A helical minibinder against bacterial phosphinothricin N-acetyltransferase

The surface that this binder covers on phosphinothricin N-acetyltransferase is mostly one face of a helix, together with a short stretch near the amino terminus. The helix presents acidic and polar side chains at one end and a hydrophobic patch of phenylalanine, valine and leucine toward the other. The binder, 86 residues long, lays the first and third of its helices against this surface. All structures here are computed, and whether a mutation helps or harms binding is a prediction that no measurement has confirmed.

Target sequence: MIREATTQDLPEILAIYNHAIVHTTAVYTYDETTLEERQHWFVDKVLAGIPVYVDVRDSKVVGFATYGSFRNWPAYQYTVEHSIYVHPDYQRQGIASRLLTQIEETLKARGYQTVVAGIDAANKGSIALHERHGFKHVGTMKKVGFKFDQWLDLAFYQKQLK

Starting binder sequence: MSADELFEEIIELARELQRYVKNGGDLDELYRIRAKYLVVKRDLEEVIKNIEDEEKRKTYERIYDMFVKGFERVIDREIEKRRRAR

Predicted structure:
């Protein structure tokens, strides 16, 4: 079941996020973060009126998603970038697809024009997911990230919501 | 009040303000929200003073700065809108 996150979800959100930091290329940083940093992040989302969604199964958070500004200049106000994370033990169960659908529905209802996704070019699963949701490739930046002693290419995808 | 309880109050109050902004309300309701904000702001200042762990305290100082600047900006804008509409 997808619902908006509460403060009680933050420890499980942190665990999913930290796994993504340590074990994947989904987050372009190196060190695990803290509950207090996720509290700071959550205050920022709530003050901006931006929802954080969780997918909950058997009282466990199995994924979360949100969005944020694409760039911090006023002319970008109708363009956002999303973030979607799935619990490592629950991969390939349609969780990312359900969360992405919820994000798209919310963005449409709120009058956004464009949603952007930055995806590791090697992440064929995420690319396929976004293509199935109607996202289109707009460019790949070569060697812009560095993690796990490797250069990472960042593929940008977008979807027009209107 | 514990840091965890205060954090929950911050979130609840921020959501109350966002509901007010979305649904529109009278100036009395907005002033009640502002009064709650001032209490929470003071409580947060006191909690931060008592955090012994330096890294945790620094993160809460960032939460304080963001809460105060963000909340005051929204409240001030809404008060001005209501005053101009009179």
């Amino acid at each position: 079941m997808i619902r908006e996150a509460t403060t009680q979800d933050l420890p499980e959100i942190l665990a999913i996020y930290n796994h993504a930091i340590v074990h994947t290329t989904a987050v372009y940083t190196y060190d695990e973060t803290t509950l207090e940093e996720r509290q700071h992040w959550f205050v920022d989302k709530v003050l901006a009126g931006i929802p954080v969604y969780v997918d909950v199964r058997d009282s466990k958070v199995v994924g979360f998603a949100t969005y944020g500004s694409f760039r911090n200049w006023p002319a970008y106000q109708y363009t956002v970038e999303h973030s979607i994370y799935v619990h490592p033990d629950y991969q390939r169960q349609g969780i990312a697809s359900r969360l992405l659908t919820q994000i798209e529905e919310t963005l449409k209802a709120r009058g956004y024009q464009t949603v952007v996704a930055g995806i590791d070019a090697a992440n064929k699963g995420s690319i396929a997911l976004h293509e199935r949701h109607g996202f289109k490739h707009v460019g790949t930046m070569k060697k812009v990230g560095f993690k796990f002693d490797q250069w990472l290419d960042l593929a940008f995808y977008q979807k027009q919501l209107k | 009040m514990s840091a965890d309880e205060l954090f929950e109050e911050i979130i609840e109050l921020a959501r109350e303000l966002q509901r007010y902004v979305k649904n529109g309300g009278d100036l009395d309701e907005l002033y009640r929200i502002r009064a709650k904000y001032l209490v929470v702001k003071r409580d947060l200042e006191e909690v931060i003073k008592n955090i012994e762990d330096e890294e945790k305290r620094k993160t809460y100082e960032r939460i304080y700065d963001m809460f105060v600047k963000g909340f005051e900006r929204v409240i001030d804008r809404e008060i001005e809108k209501r005053r101009r509409a009179r």

On the binder's first helix, F7 sits among target residues T7, L10, Q39, F42 and V43, while I11 lies against the target's T7, F42, V43 and V46. Binder R15 and Q18 form hydrogen bonds to the target backbone. On the third helix, K56, T59 and Y60 gather around target E36, and R62, I63 and M66 surround target H40. Each trial mutates the best design so far, called the incumbent, and is judged against it.

Trial 1 makes the mutation F67N in the third helix and is predicted to be harmful. The phenylalanine only grazes target L47, whereas the asparagine hydrogen bonds to target H40 and rests against H40 and V43. The first helix, however, loses both hydrogen bonds to the target backbone and the contact between binder I11 and target V46. The local gain seems to come at the cost of a poorer fit elsewhere, and the starting design remains the incumbent.

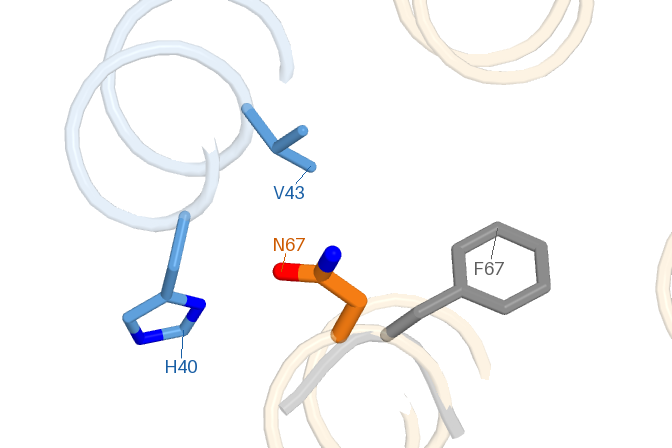
F67N with target H40 and V43, the old binder laid onto the new pose, showing the old side chain in gray, the new one in orange and target residues in blue. Each close-up shows one of several predicted models, with close polar atoms joined by dashes; some don't hold up in repeat predictions, and the text doesn't count them.

Trial 2 introduces K22R in the first helix, which is predicted to be helpful. The lysine has no lasting contact with the target, while the arginine lies against target R110. Two positive charges are now close together, but flat guanidinium groups can stack despite their charge, which may explain the gain. Elsewhere, binder E8 moves a hydrogen bond from target Q8 to the backbone of T7, and binder I10 and A14 lose some packing. K22R is carried forward.

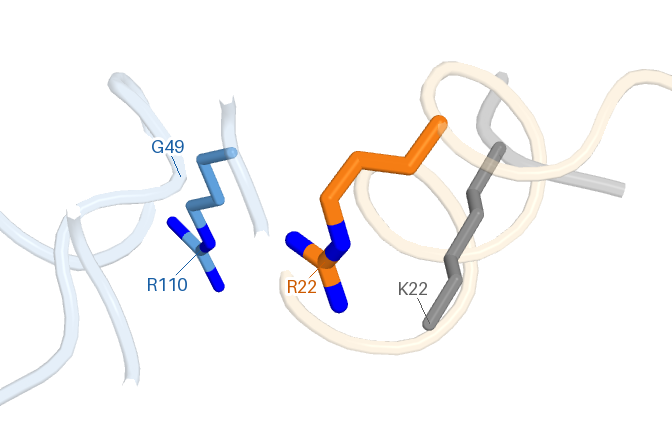
K22R with target G49 and R110.

Trial 3 combines A14M and R15K in the first helix with R62I and G70S in the third, and is predicted to be very harmful. Binder M14 and S70 both gain contact with target L47. K15 keeps a salt bridge to target E4 but lacks the arginine's contacts with target A5 and V46, and I62 cannot hydrogen bond to target H40. Binder F7 also leaves target L10, and I11 leaves target T7 and V43. Added bulk near L47 may unseat these central residues, though no single mutation can be blamed. The set is discarded.

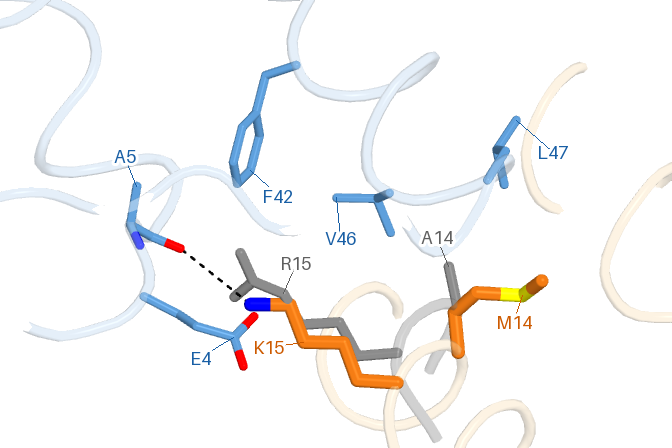
R15K and A14M with target E4, A5, F42, V46 and L47.

Trial 4 brings together I10V and L13N in the first helix and M66L and K81A in the third. The combination is predicted to be helpful. Leucine 66 covers the same target residues as the methionine, H40, V43 and D44, with a less flexible side chain. Binder V10 just reaches target V43, and positions 13 and 81 stay out of contact. Binder F7 gains target F42 and A14 gains target L47, while E8 returns from target T7 to Q8 and R15 loses its salt bridge. Better hydrophobic seating is a plausible cause, but the credit cannot be divided. All four mutations join the incumbent.

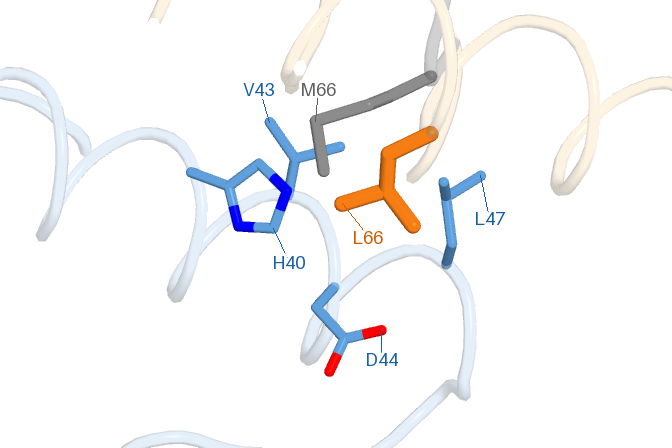
M66L with target H40, V43, D44 and L47.

Trial 5 tests R15M in the first helix, a change predicted to be harmless but no improvement. The arginine hydrogen bonds to the backbone of target A5 and leans on V46. The methionine gives up that bond and touches both F42 and V46 of the target. A polar contact appears to be traded for a hydrophobic one of similar worth, and the incumbent keeps R15.

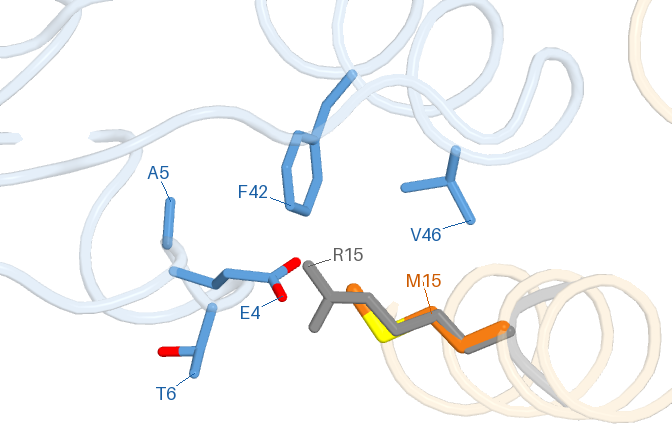
R15M with target E4, A5, T6, F42 and V46.

Trial 6, F7N in the first helix, is predicted to be very harmful. The phenylalanine ring bridges the two segments of the site, touching target T7 and L10 on one side and Q39, F42 and V43 on the other. Asparagine reaches only Q39, and binder Y60 loses its own hold on that residue. New contacts from binder V10 and A14 apparently cannot compensate for a small polar group in a largely hydrophobic hollow. F7 stays.

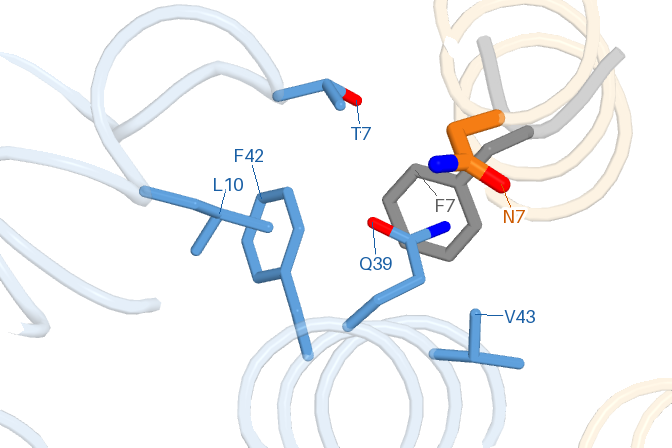
F7N with target T7, L10, Q39, F42 and V43.

Trial 7 pairs E8W in the first helix with K56F, R62E and L66A in the third, and the set is predicted to be harmful. Tryptophan still touches target T7 but loses the hydrogen bond to Q8. Removing the lysine ends the salt bridge with target E36, the new glutamate scarcely reaches target H40, and alanine is too short to cover the target's H40, V43 and D44. Binder Y60 and I63 also lose packing against target Q39. Every mutation gives something up, so the cost may be shared, and none is kept.

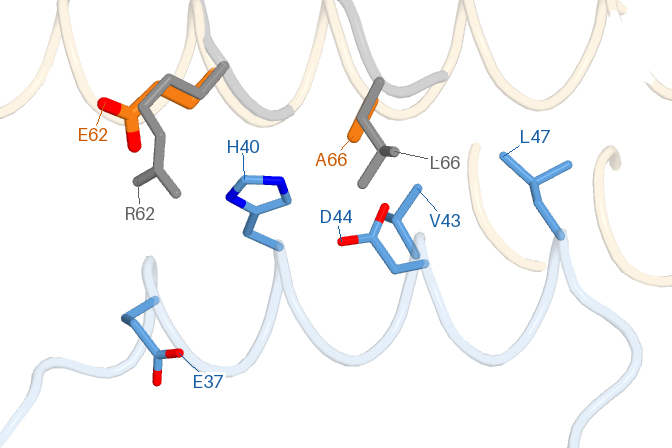
L66A and R62E with target E37, H40, V43, D44 and L47.

Trial 8 makes D4H and F7W in the first helix and T59R and Y60R in the third. Together they are predicted to be strongly harmful. Of the phenylalanine's target partners, W7 retains only V43. R60 merely brushes target Q39, where the tyrosine supplies a hydrogen bond and also covers target E36. Binder H4 loses a marginal contact, and R59 still meets E36. The losses at positions 7 and 60 look the likeliest causes, although this trial isolates neither. The incumbent stands.

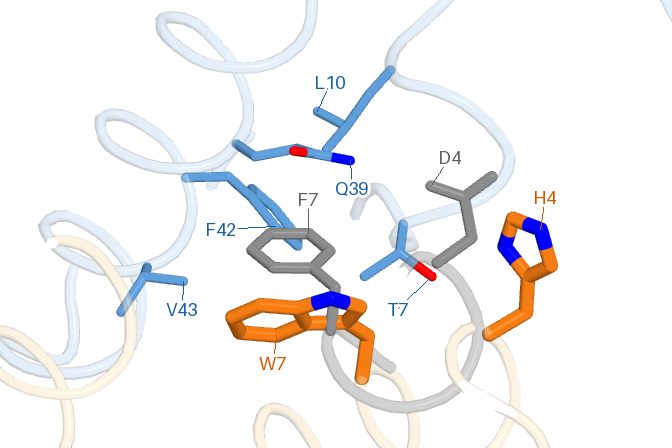
F7W and D4H with target T7, L10, Q39, F42 and V43.

In trial 9, the first-helix mutation I11M is predicted to be very harmful. Methionine keeps the isoleucine's contacts with target F42, V43 and V46 but loses T7. The disturbance spreads, as binder F7 parts from target L10, E8 loses its hydrogen bond to target Q8, and K56 no longer nestles against target E36. Both side chains are hydrophobic and similar in size, so the branched shape of isoleucine is probably what matters. I11 is retained.

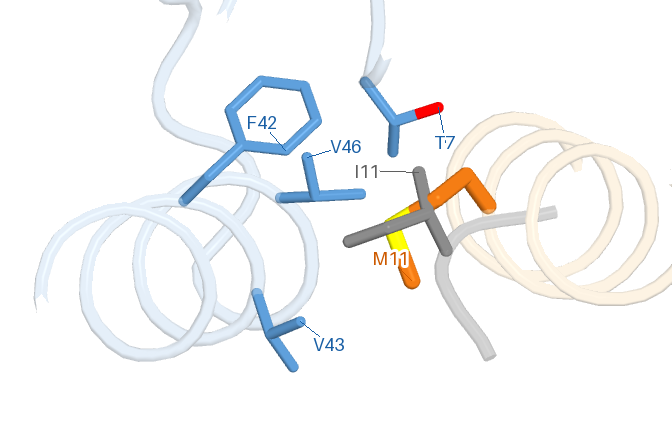
I11M with target T7, F42, V43 and V46.

Trial 10 joins D4A and E8L in the first helix to T59R and I63V in the third, with a result predicted to be very harmful. Position 4 stays marginal, leucine cannot hydrogen bond to target Q8, and R59 leaves target E36. The shorter V63 touches target V43 in place of Q39 and H40. Although unchanged, binder F7 loses target T7, L10 and F42 and meets H40 instead, which suggests that the whole binder has shifted. These mutations are dropped.

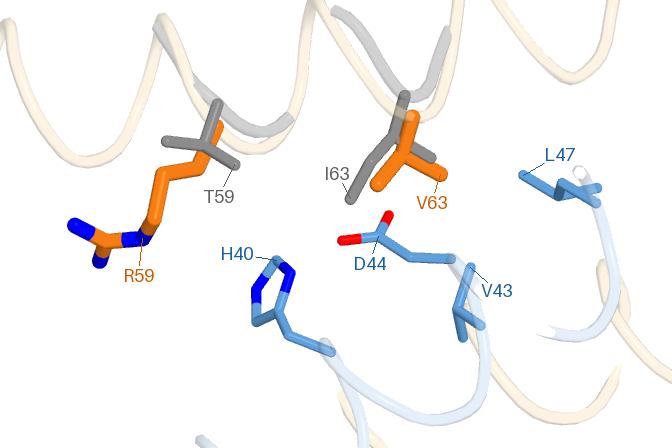
I63V and T59R with target H40, V43, D44 and L47, the old binder laid onto the new pose.

Trial 11 makes Y60A in the third helix and is predicted to be harmful. The tyrosine lies against target E36 and Q39 and hydrogen bonds to Q39. Alanine reaches neither, and binder K56 also loses its packing against E36. A ring with a polar tip seems well suited to this polar end of the site, and Y60 remains.

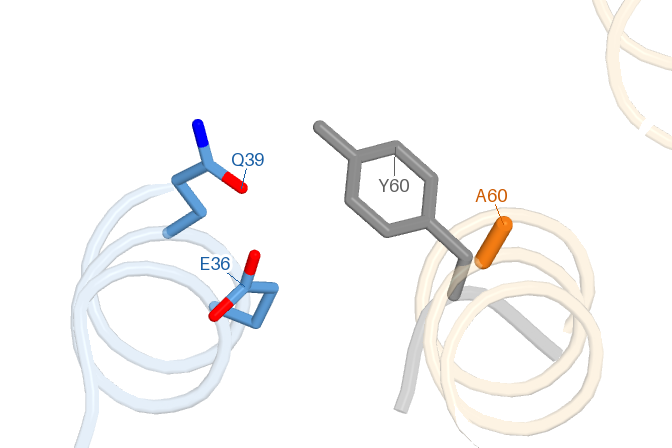
Y60A with target E36 and Q39.

Trial 12 combines E8Q in the first helix with R62T, I63M and L66F in the third, and is predicted to be strongly harmful. Binder T62 and M63 preserve their predecessors' contacts. The new glutamine, however, makes no hydrogen bond to target Q8, and F66 only skims target H40 and L47, where leucine fits against H40, V43 and D44. Binder F7 also loses target L10 and F42. The ring at position 66 may be too bulky, but its effect cannot be separated from the others. The incumbent is unchanged.

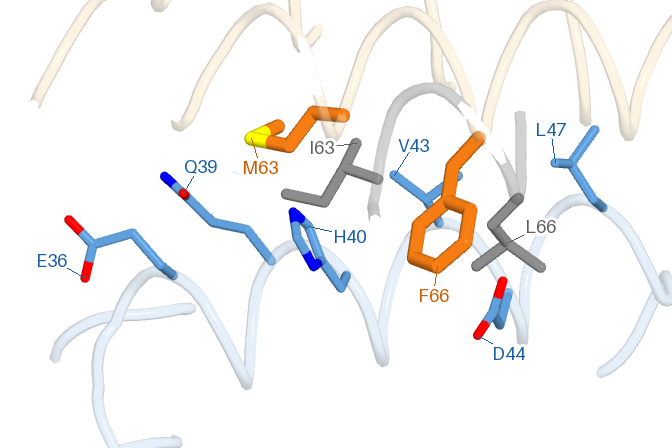
L66F and I63M with target E36, Q39, H40, V43, D44 and L47.

Trial 13 introduces E8D and R15M in the first helix, I33L in the second and V74I in the third. This set is predicted to be helpful. The aspartate hydrogen bonds to target T7 instead of Q8, and M15 again trades a backbone bond for contact with target F42. The larger I74 settles against target L47, which the valine hardly reaches, while binder F71 eases away from it. Position 33 makes no steady target contact. Since R15M alone is neutral in trial 5, the gain probably depends on other members of the set. All four are carried forward.

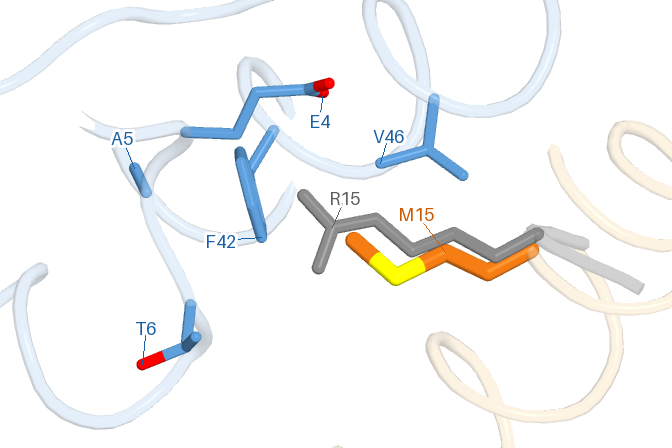
R15M with target E4, A5, T6, F42 and V46.

Trial 14, the reversal D8E in the first helix, is predicted to be harmless, with no real change either way. The glutamate rests on target T7 and hydrogen bonds to Q8, replacing the aspartate's bond to T7. Either acid appears to serve, and the incumbent keeps D8. This points to V74I, I33L or a joint effect as the source of the preceding gain.

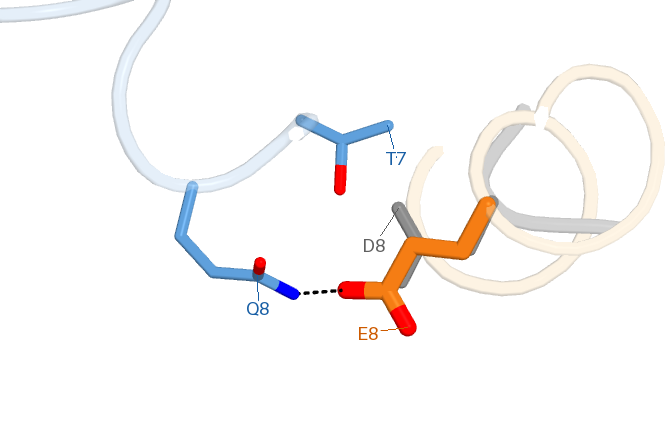
D8E with target T7 and Q8.

Trial 15 makes A14W in the first helix and R62L, G70W and F71I in the third, a combination predicted to be very harmful. In the incumbent, A14, G70 and F71 all lie at or near target L47, and R62 touches target H40. The mutant cannot be placed reliably on the target, so there are no new contacts to explain the result. Two tryptophans in place of the smallest residues may simply leave no room for L47. The set is rejected.

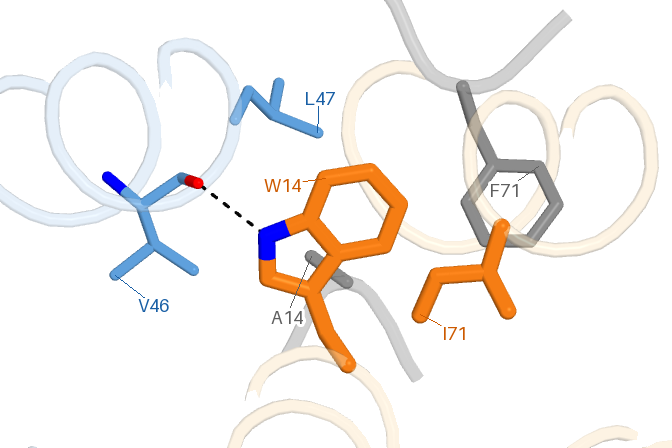
A14W and F71I with target V46 and L47.

Trial 16 tests F7W alone in the first helix, and it is predicted to be very harmful. Tryptophan keeps target Q39 and V43 but loses T7, L10 and F42. Binder Y60 also loses packing against target Q39, and a new hydrogen bond from binder D8 to target Q8 does not make up the difference. With both the smaller asparagine and the larger tryptophan faring badly, the hollow seems closely matched to phenylalanine, which is kept.

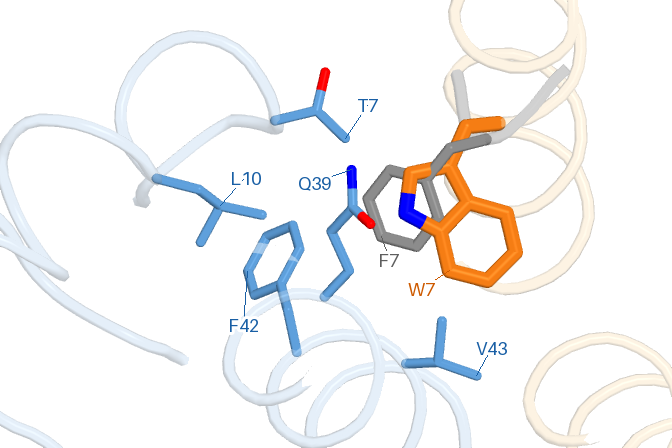
F7W with target T7, L10, Q39, F42 and V43.

The best design overall is the one from trial 13, which carries E8D, I10V, L13N, R15M, K22R, I33L, M66L, V74I and K81A. Its interface is modelled with confidence, and it is predicted to bind far better than the starting design.

Final binder sequence: MSADELFDEVIENAMELQRYVRNGGDLDELYRLRAKYLVVKRDLEEVIKNIEDEEKRKTYERIYDLFVKGFERIIDREIEARRRAR

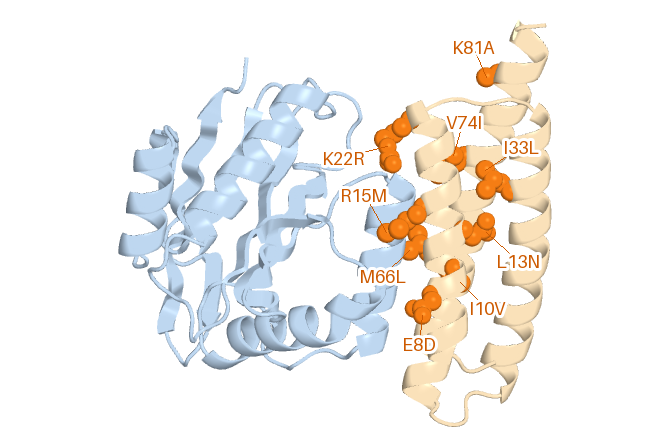
The whole final complex, with the target in pale blue, the binder in pale orange and the side chains that differ from the start as orange spheres.

For this target, the predictions favor a binder with phenylalanine at position 7 and isoleucine at 11, spanning the gap from target T7 to F42 and V43. At the polar end they favor tyrosine at 60 against target E36 and Q39, accompanied by a salt bridge from binder K56. Isoleucine at 63 and leucine at 66 appear to suit the surface around target H40, and small residues at 14 and 70 with isoleucine at 74 appear to suit target L47, although this evidence comes from combined mutations. Phenylalanine is preferred to asparagine at binder position 67, and arginine to lysine at 22, even though the arginine has no steady target contact in the final model. Position 8 accepts either acid, and position 15 either arginine or methionine. The changes to avoid, by these predictions, are reshaping binder residues 7 or 11, trimming residue 60, crowding target L47, and adding a local contact at the expense of the first helix's fit.